The binder covers a mostly helical surface of MarR, a DNA-binding transcriptional repressor from Variovorax paradoxus. One part of that surface mixes arginines with polar and nonpolar side chains, and another is rich in leucines.

Target sequence: MEHDEVGNALGISGAEVRVLMALRRAGAPFRMRPTDLVESLVAPSSSMARQLDHLASRGFIKRVASSADGRVSQVALTRAGVAAADRALQHTQAASPVSAALAELSPAELGLLEELLGKLLRTLAKSSSTD

Starting design, an 80-residue minibinder: PTLMQRLAEPVLRKVDHPEPGGLEKMLREMVEVLRADGLPEEAEAFKEEHLIIAEQSERMATIFAMLVTLREAYKHALAQ

Predicted complex (target, then binder):
């Protein structure tokens, strides 16, 4: 939905925007194997090759050789791909009230919140299992 | 086991045994739990929002997954 709107602006699908975002999330040098992308996005593997071809044709990713023999096993964001992923992030964060609300908390507050919610969850999971 | 318990398992595993790719494994397992429970629209909505939040922070995405799991406990309590 939010990715569909950004995708339209970039000339790609919402699913393809998610591919760019996953590569960005992987950190520099923004590389992943296609099988890792399928896993990361919980995506159908049958569509991944077509999505990567289209993203490459738009100049957002490039295939990366892992050896000198030219066999390609990874894809990486180009500079244009990084810029597109950054635009997508700004747009989708502006459209996500949950993301905006959590961003109001400091790193220390987020750490404490995670800890306390984990404690509640453990307690509730045990109690329900004894019914 | 209840839906809440089935959702809690991947979340608590991610928190208790952190590893590379753990957030993605947690997401995958939770989406499958929702689909198997007959909630495919909820599974897709959860996946979409989780991925948006994960772009900002893995911790925030983990917190969101915990909130979704606890929401099931709340719904269960109200049905009693």
């Amino acid at each position: 939905m939010e990715h569909d709107e950004v995708g339209n602006a970039l000339g790609i699908s919402g699913a393809e925007v998610r591919v760019l975002m996953a590569l960005r999330r992987a950190g520099a040098p923004f590389r992943m194997r296609p099988t890792d992308l399928v896993e990361s996005l919980v995506a159908p593997s049958s569509s991944m090759a077509r999505q990567l071809d289209h993203l490459a044709s738009r100049g957002f990713i490039k295939r990366v050789a892992s050896s000198a023999d030219g066999r390609v096993s990874q894809v990486a964001l180009t500079r244009a791909g990084v810029a597109a992923a950054d635009r997508a992030l700004q747009h989708t964060q502006a459209a996500s009230p949950v993301s905006a609300a959590l961003a109001e908390l400091s790193p220390a507050e987020l750490g404490l919140l995670e800890e306390l919610l984990g404690k509640l969850l453990r307690t509730l999971a045990k109690s329900s299992s004894t019914d | 086991p209840t839906l809440m318990q089935r959702l809690a398992e991947p979340v608590l595993r991610k928190v208790d045994h952190p590893e590379p790719g753990g957030l993605e494994k947690m997401l995958r397992e939770m989406v499958e739990v929702l689909r198997a429970d007959g909630l495919p629209e909820e599974a897709e909505a959860f996946k979409e929002e989780h991925l948006i939040i994960a772009e900002q922070s893995e911790r925030m995405a983990t917190i969101f997954a915990m909130l979704v799991t606890l929401r099931e406990a709340y719904k269960h309590a109200l049905a009693q």

All structures here are models, and each verdict on binding comes from calculation, not experiment. Every trial is compared with the parent, the best design so far. Mutated residues belong to the binder, and the residues they touch belong to the target.

## Positions 52 and 55

What do I52->L and E55->D do in helix 3? I52 rests on T92, while E55 touches M21 and L89 and forms a salt bridge with R25.

Predicted binding is improved, and this becomes the parent. L52 adds contact with E2, and D55 keeps the salt bridge while hydrogen bonding to H3. The shorter acid may fit better, though either mutation could be responsible.

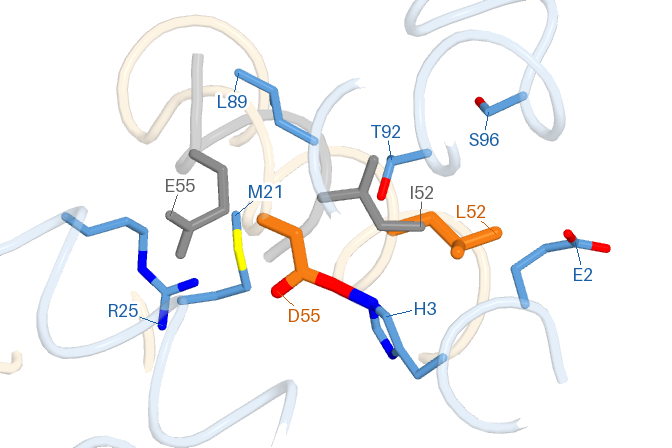
E55->D and I52->L near target H3, R25 and T92, with old side chains gray, new ones orange and target residues blue. Throughout, dashed lines are the polar contacts of just the one model drawn; the text goes by what most predictions agree on, which may be fewer bonds.

## Positions 49 and 54

How does helix 3 take E49->P and A54->Q? E49 hydrogen bonds to S96, and A54 only grazes R25.

The design ranks lower and is dropped. The binder shifts, P49 has no lasting contact, and Q54 just brushes L89 and Q93. Proline cannot replace the hydrogen bond and may distort the helix.

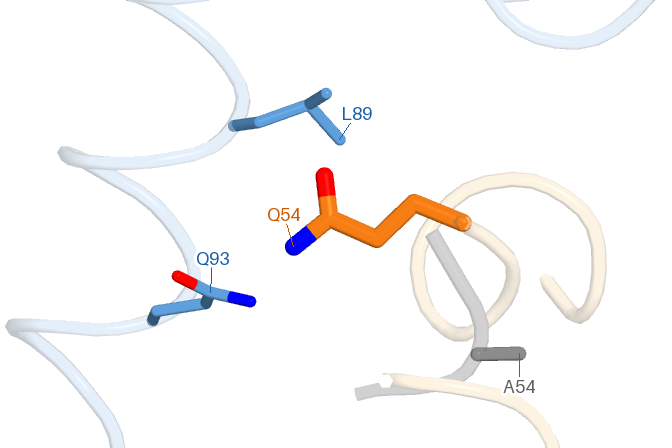
A54->Q near target L89 and Q93, with the old binder overlaid on the new pose.

## Positions 27 and 53

What about L27->R in helix 2 with I53->L in helix 3? L27 lies against V42, and I53 against V98 and S99.

Predicted binding is essentially unchanged, so the parent stays. L53 keeps both contacts. R27 hydrogen bonds to the S40 backbone but sits near the positive R25, effects that may cancel.

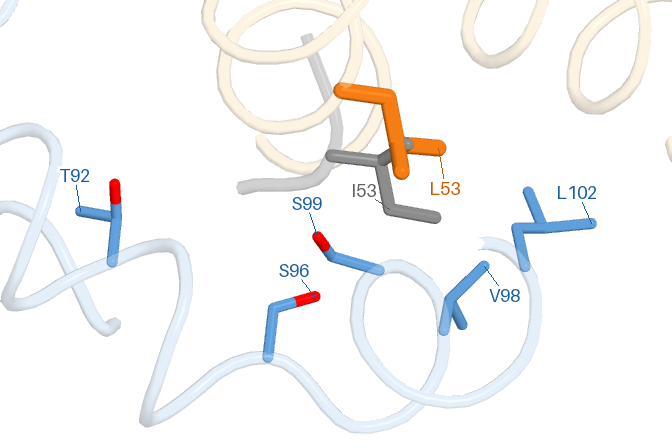
I53->L near target V98 and S99.

## Positions 28 and 53

Do R28->K and I53->E suit the interface? In the parent, R28 forms a salt bridge with E39, and I53 covers V98 and S99.

Predicted binding is reduced, and the pair is discarded. The binder sits differently, with the salt bridge gone and E53 finding no stable partner. An acid is probably a poor match for the nonpolar V98.

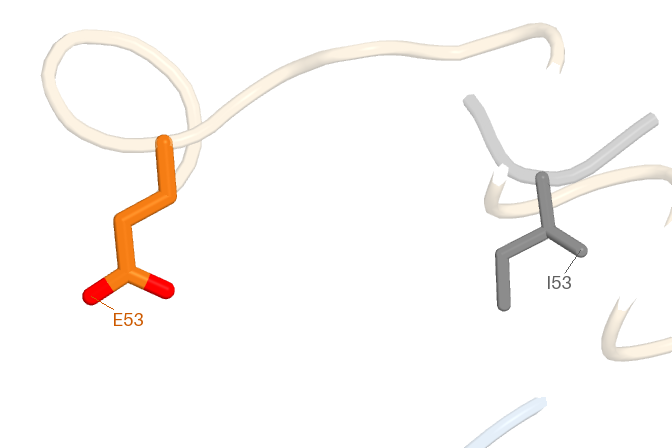
I53->E, with the old binder overlaid on the new pose and no target residue close enough to draw.

## Positions 49 and 55

What happens with E49->L and D55->S? E49 hydrogen bonds to S96, while D55 engages H3, M21 and R25.

This variant ranks lower and is set aside. Both new side chains merely skim the target. Losing their hydrogen bonds and the salt bridge likely costs more than a new pairing of binder E48 with target R18 returns.

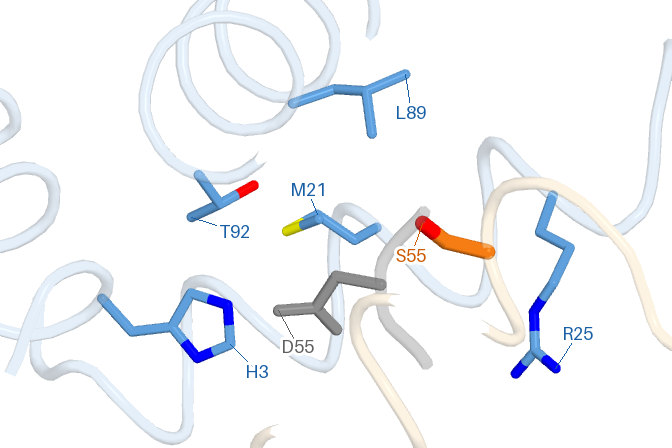
D55->S near target H3, M21 and R25.

## Position 50

Does H50->F matter, given that this helix 3 histidine has no consistent target contact?

Predicted binding is improved, and F50 joins the parent. It has no consistent contact either, although binder A54 now settles against target R25. The contacts offer no clear explanation, but phenylalanine may stabilize the binder's own fold.

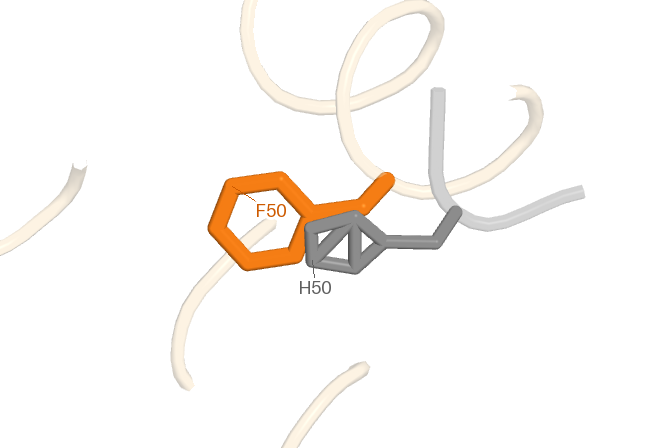
H50->F, with no target residue close enough to draw.

## Position 54

What follows from A54->G, which removes the methyl group now touching R25?

The design ranks far lower, and alanine stays. G54 hardly reaches R25, binder D55 loses its salt bridge there, and packing around target V42 thins. Glycine probably loosens the helix as well as leaving a gap.

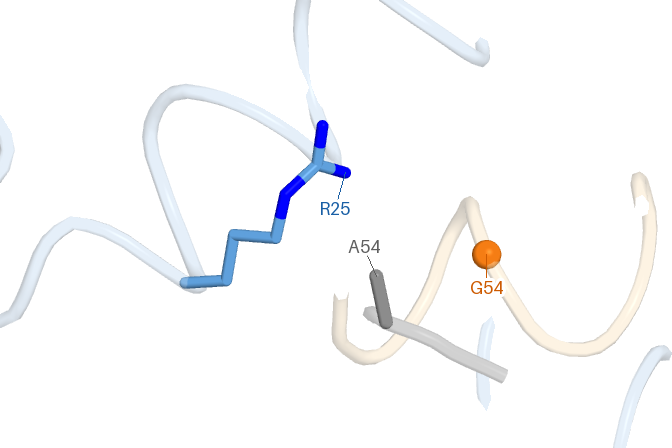
A54->G near target R25.

## Positions 27 and 66

How do L27->A and, in helix 4, M66->L fare? L27 touches V42, and M66 spans E114, L117 and L121.

Predicted binding is reduced, so neither is kept. A27 still meets V42, but binder K47 loses its hydrogen bond there, and L66 misses L121. The shorter side chains may fill these sites less well.

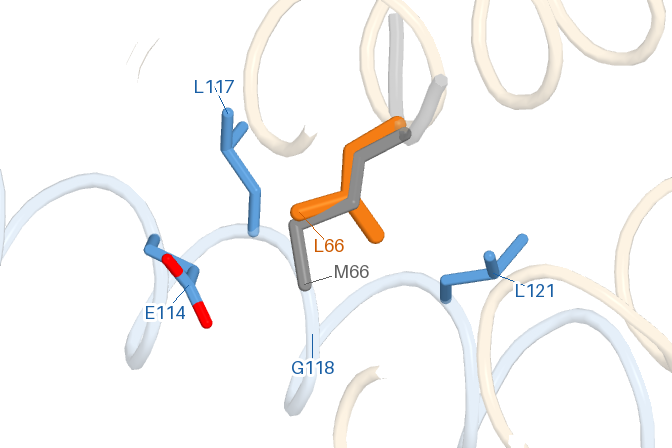
M66->L near target E114, L117 and L121.

## Positions 51 and 67

What comes of L51->Q and L67->I? L51, in helix 3, nestles against R18 and L41, while L67, in helix 4, meets L117.

Predicted binding is sharply reduced, and the parent stands. Q51 trades its packing for a hydrogen bond to the L41 backbone, and I67 all but loses L117. Weaker nonpolar contact at either site could explain the drop.

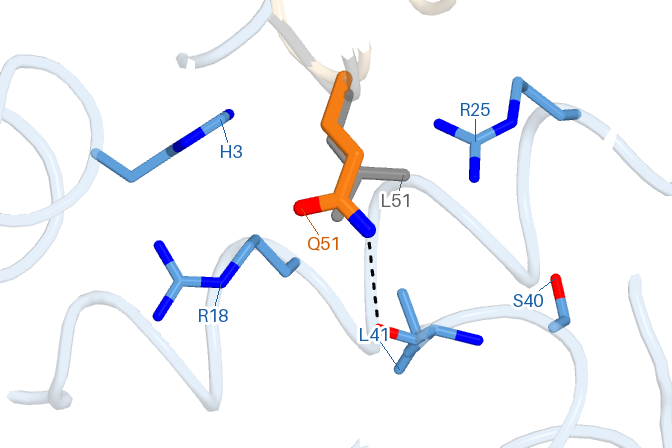
L51->Q near target R18 and L41.

## Positions 51 and 70

How do L51->F and L70->M compare with the leucines? L51 contacts R18 and L41, and L70, in helix 4, contacts L121.

The design ranks about level and is not adopted. F51 keeps both partners and adds R25, while M70 moves to L120. Both sites seem to accept another sizable nonpolar residue.

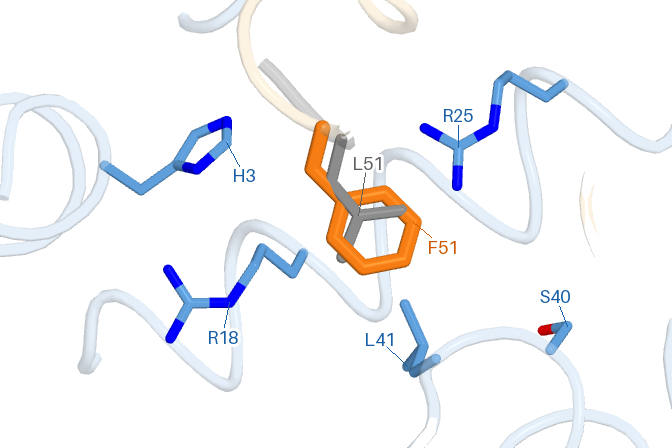
L51->F near target R18, R25 and L41.

## Positions 63 and 64

What is the effect of I63->V and F64->I in helix 4? I63 sits among L102, L110, L113 and E114, and F64 lies on V98.

This pair ranks much lower and is rejected. V63 loses L110, though I64 keeps V98 and adds L102. Binder E24 and L27 also lose contacts, suggesting that smaller side chains here alter how the whole binder sits.

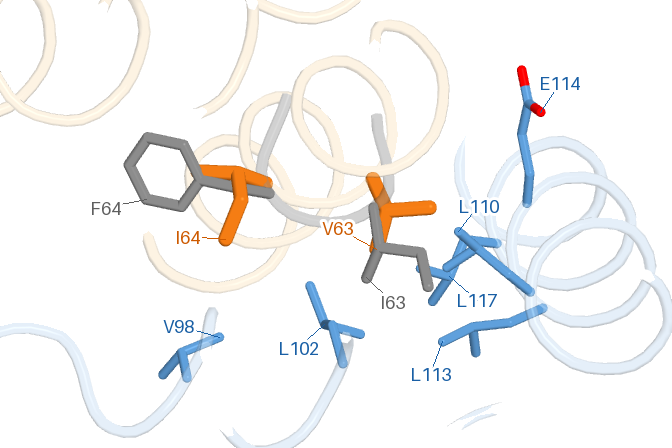
I63->V and F64->I near target V98, L102 and L110.

## Positions 59 and 60

What do R59->Q and M60->R bring to helix 4? R59 touches L110 and G111 and forms a salt bridge with E114, while M60 lies on S99, L102 and L110.

Predicted binding is improved, and both pass into the parent. Q59 keeps L110 and hydrogen bonds to E114. R60 hydrogen bonds to S99 while resting on L102 and A103. A long side chain with a polar tip may suit this mixed surface, though neither mutation is tested alone.

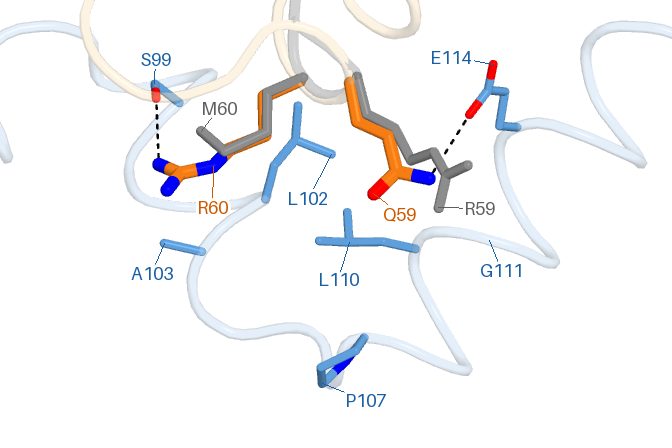
M60->R and R59->Q near target S99, L102, L110 and E114.

## Positions 28 and 47

How does the V42 loop respond to R28->M and, in helix 3, K47->F? Both old residues now touch V42, and K47 also hydrogen bonds to its backbone.

Predicted binding is greatly reduced, so the parent remains. Both replacements still touch V42, but the hydrogen bond disappears, as does binder L51's contact with target L41. The loop appears to need a polar partner alongside packing.

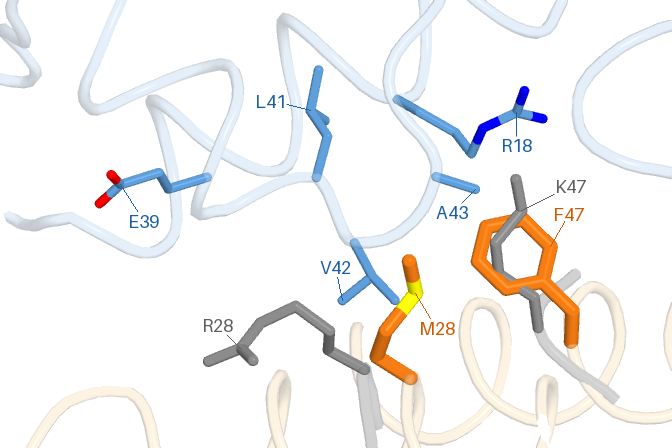
K47->F and R28->M near target E39, L41 and V42.

## Position 51

What does L51->D do, placing an acid where leucine meets R18 and L41?

The variant ranks far lower and is discarded. D51 loses both contacts and only brushes H3, forming no salt bridge with the nearby arginines. Together with the glutamine and phenylalanine trials, this suggests the site needs nonpolar bulk.

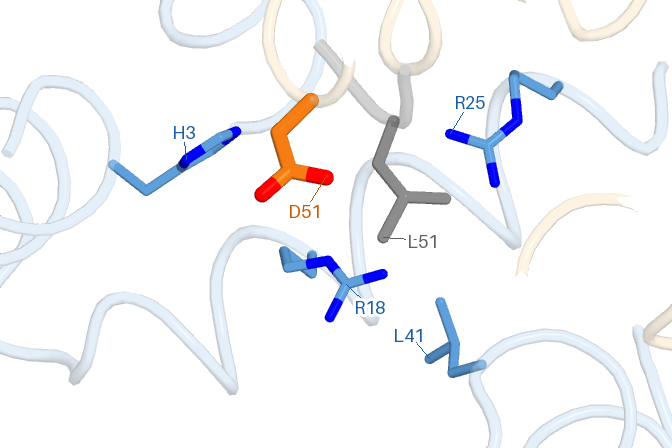
L51->D near target H3, R18, R25 and L41.

## Positions 28 and 52

Where do R28->G and L52->M lead? R28 leans on V42, and L52 now reaches E2, H3, T92, A95 and S96.

Predicted binding is strongly reduced, and neither carries forward. G28 scarcely touches V42, M52 loses A95 and S96, and binder E24's salt bridge with target R25 breaks. Lost packing and a more flexible helix 2 are plausible causes.

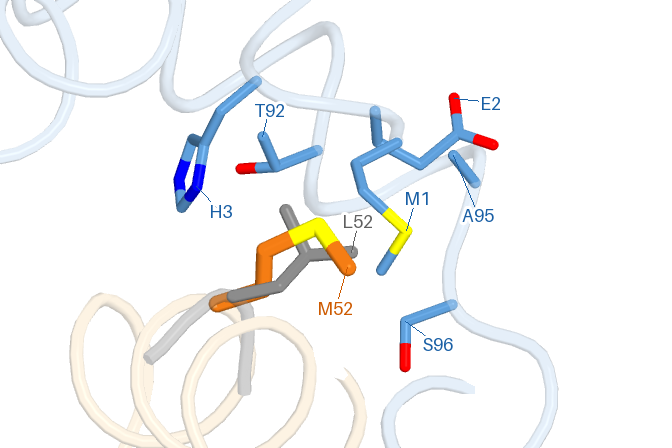
L52->M near target E2, H3, T92, A95 and S96.

## Positions 59 and 70

How do Q59->L and L70->W perform? Q59 touches L110 and hydrogen bonds to E114, while L70 now rests on L120.

The design ranks lower, leaving the parent in place. L59 touches L110 and E114 but cannot form the hydrogen bond, and W70 adds L124. The extra packing may not repay the lost bond, or tryptophan may simply fit poorly.

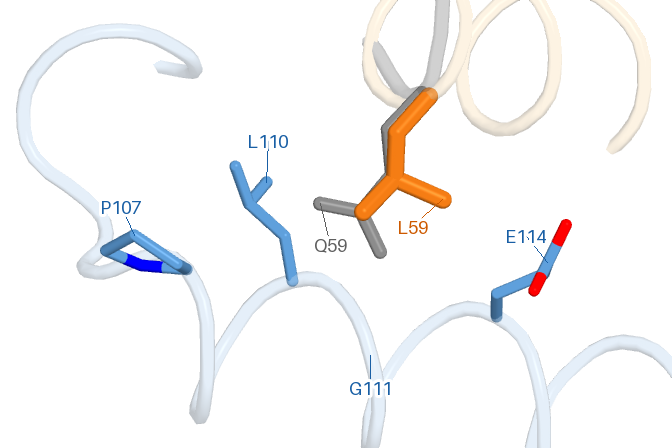
Q59->L near target L110 and E114.

## What the target wants

The best design comes from trial 12 and carries H50->F, I52->L, E55->D, R59->Q and M60->R. It ranks far above the start, with a confidently predicted interface.

Final sequence: PTLMQRLAEPVLRKVDHPEPGGLEKMLREMVEVLRADGLPEEAEAFKEEFLLIADQSEQRATIFAMLVTLREAYKHALAQ

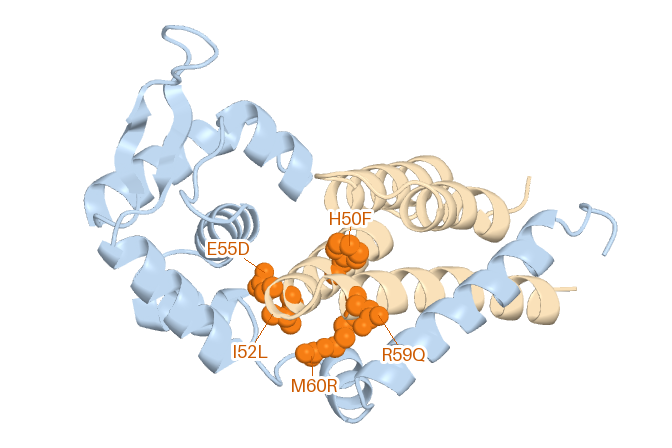
The final complex, target pale blue and binder pale orange, with side chains that differ from the start as orange spheres.

The predictions favor nonpolar side chains on binder helix 3: leucine or phenylalanine at 51 against target R18 and L41, leucine at 52 by T92, and isoleucine or leucine at 53. Alanine suits 54, and phenylalanine helps at 50 without steady contact. On helix 4, they favor keeping I63, F64, M66 and L67 against the nonpolar stretch from target V98 to L121.

The preferred polar pairs, binder residue first, are K47 with the V42 backbone, E49 with S96, D55 with H3 and R25, Q59 with E114, and R60 with S99. Binder R28 also seems worth keeping beside the V42 loop.

The models argue against glycine or proline in these helices, acids at 51 or 53, smaller side chains at 63 and 64, and trading hydrogen bonds for nonpolar bulk. Most of these lessons come from paired mutations, so the evidence is firmest for positions 50, 51 and 54, each tested alone.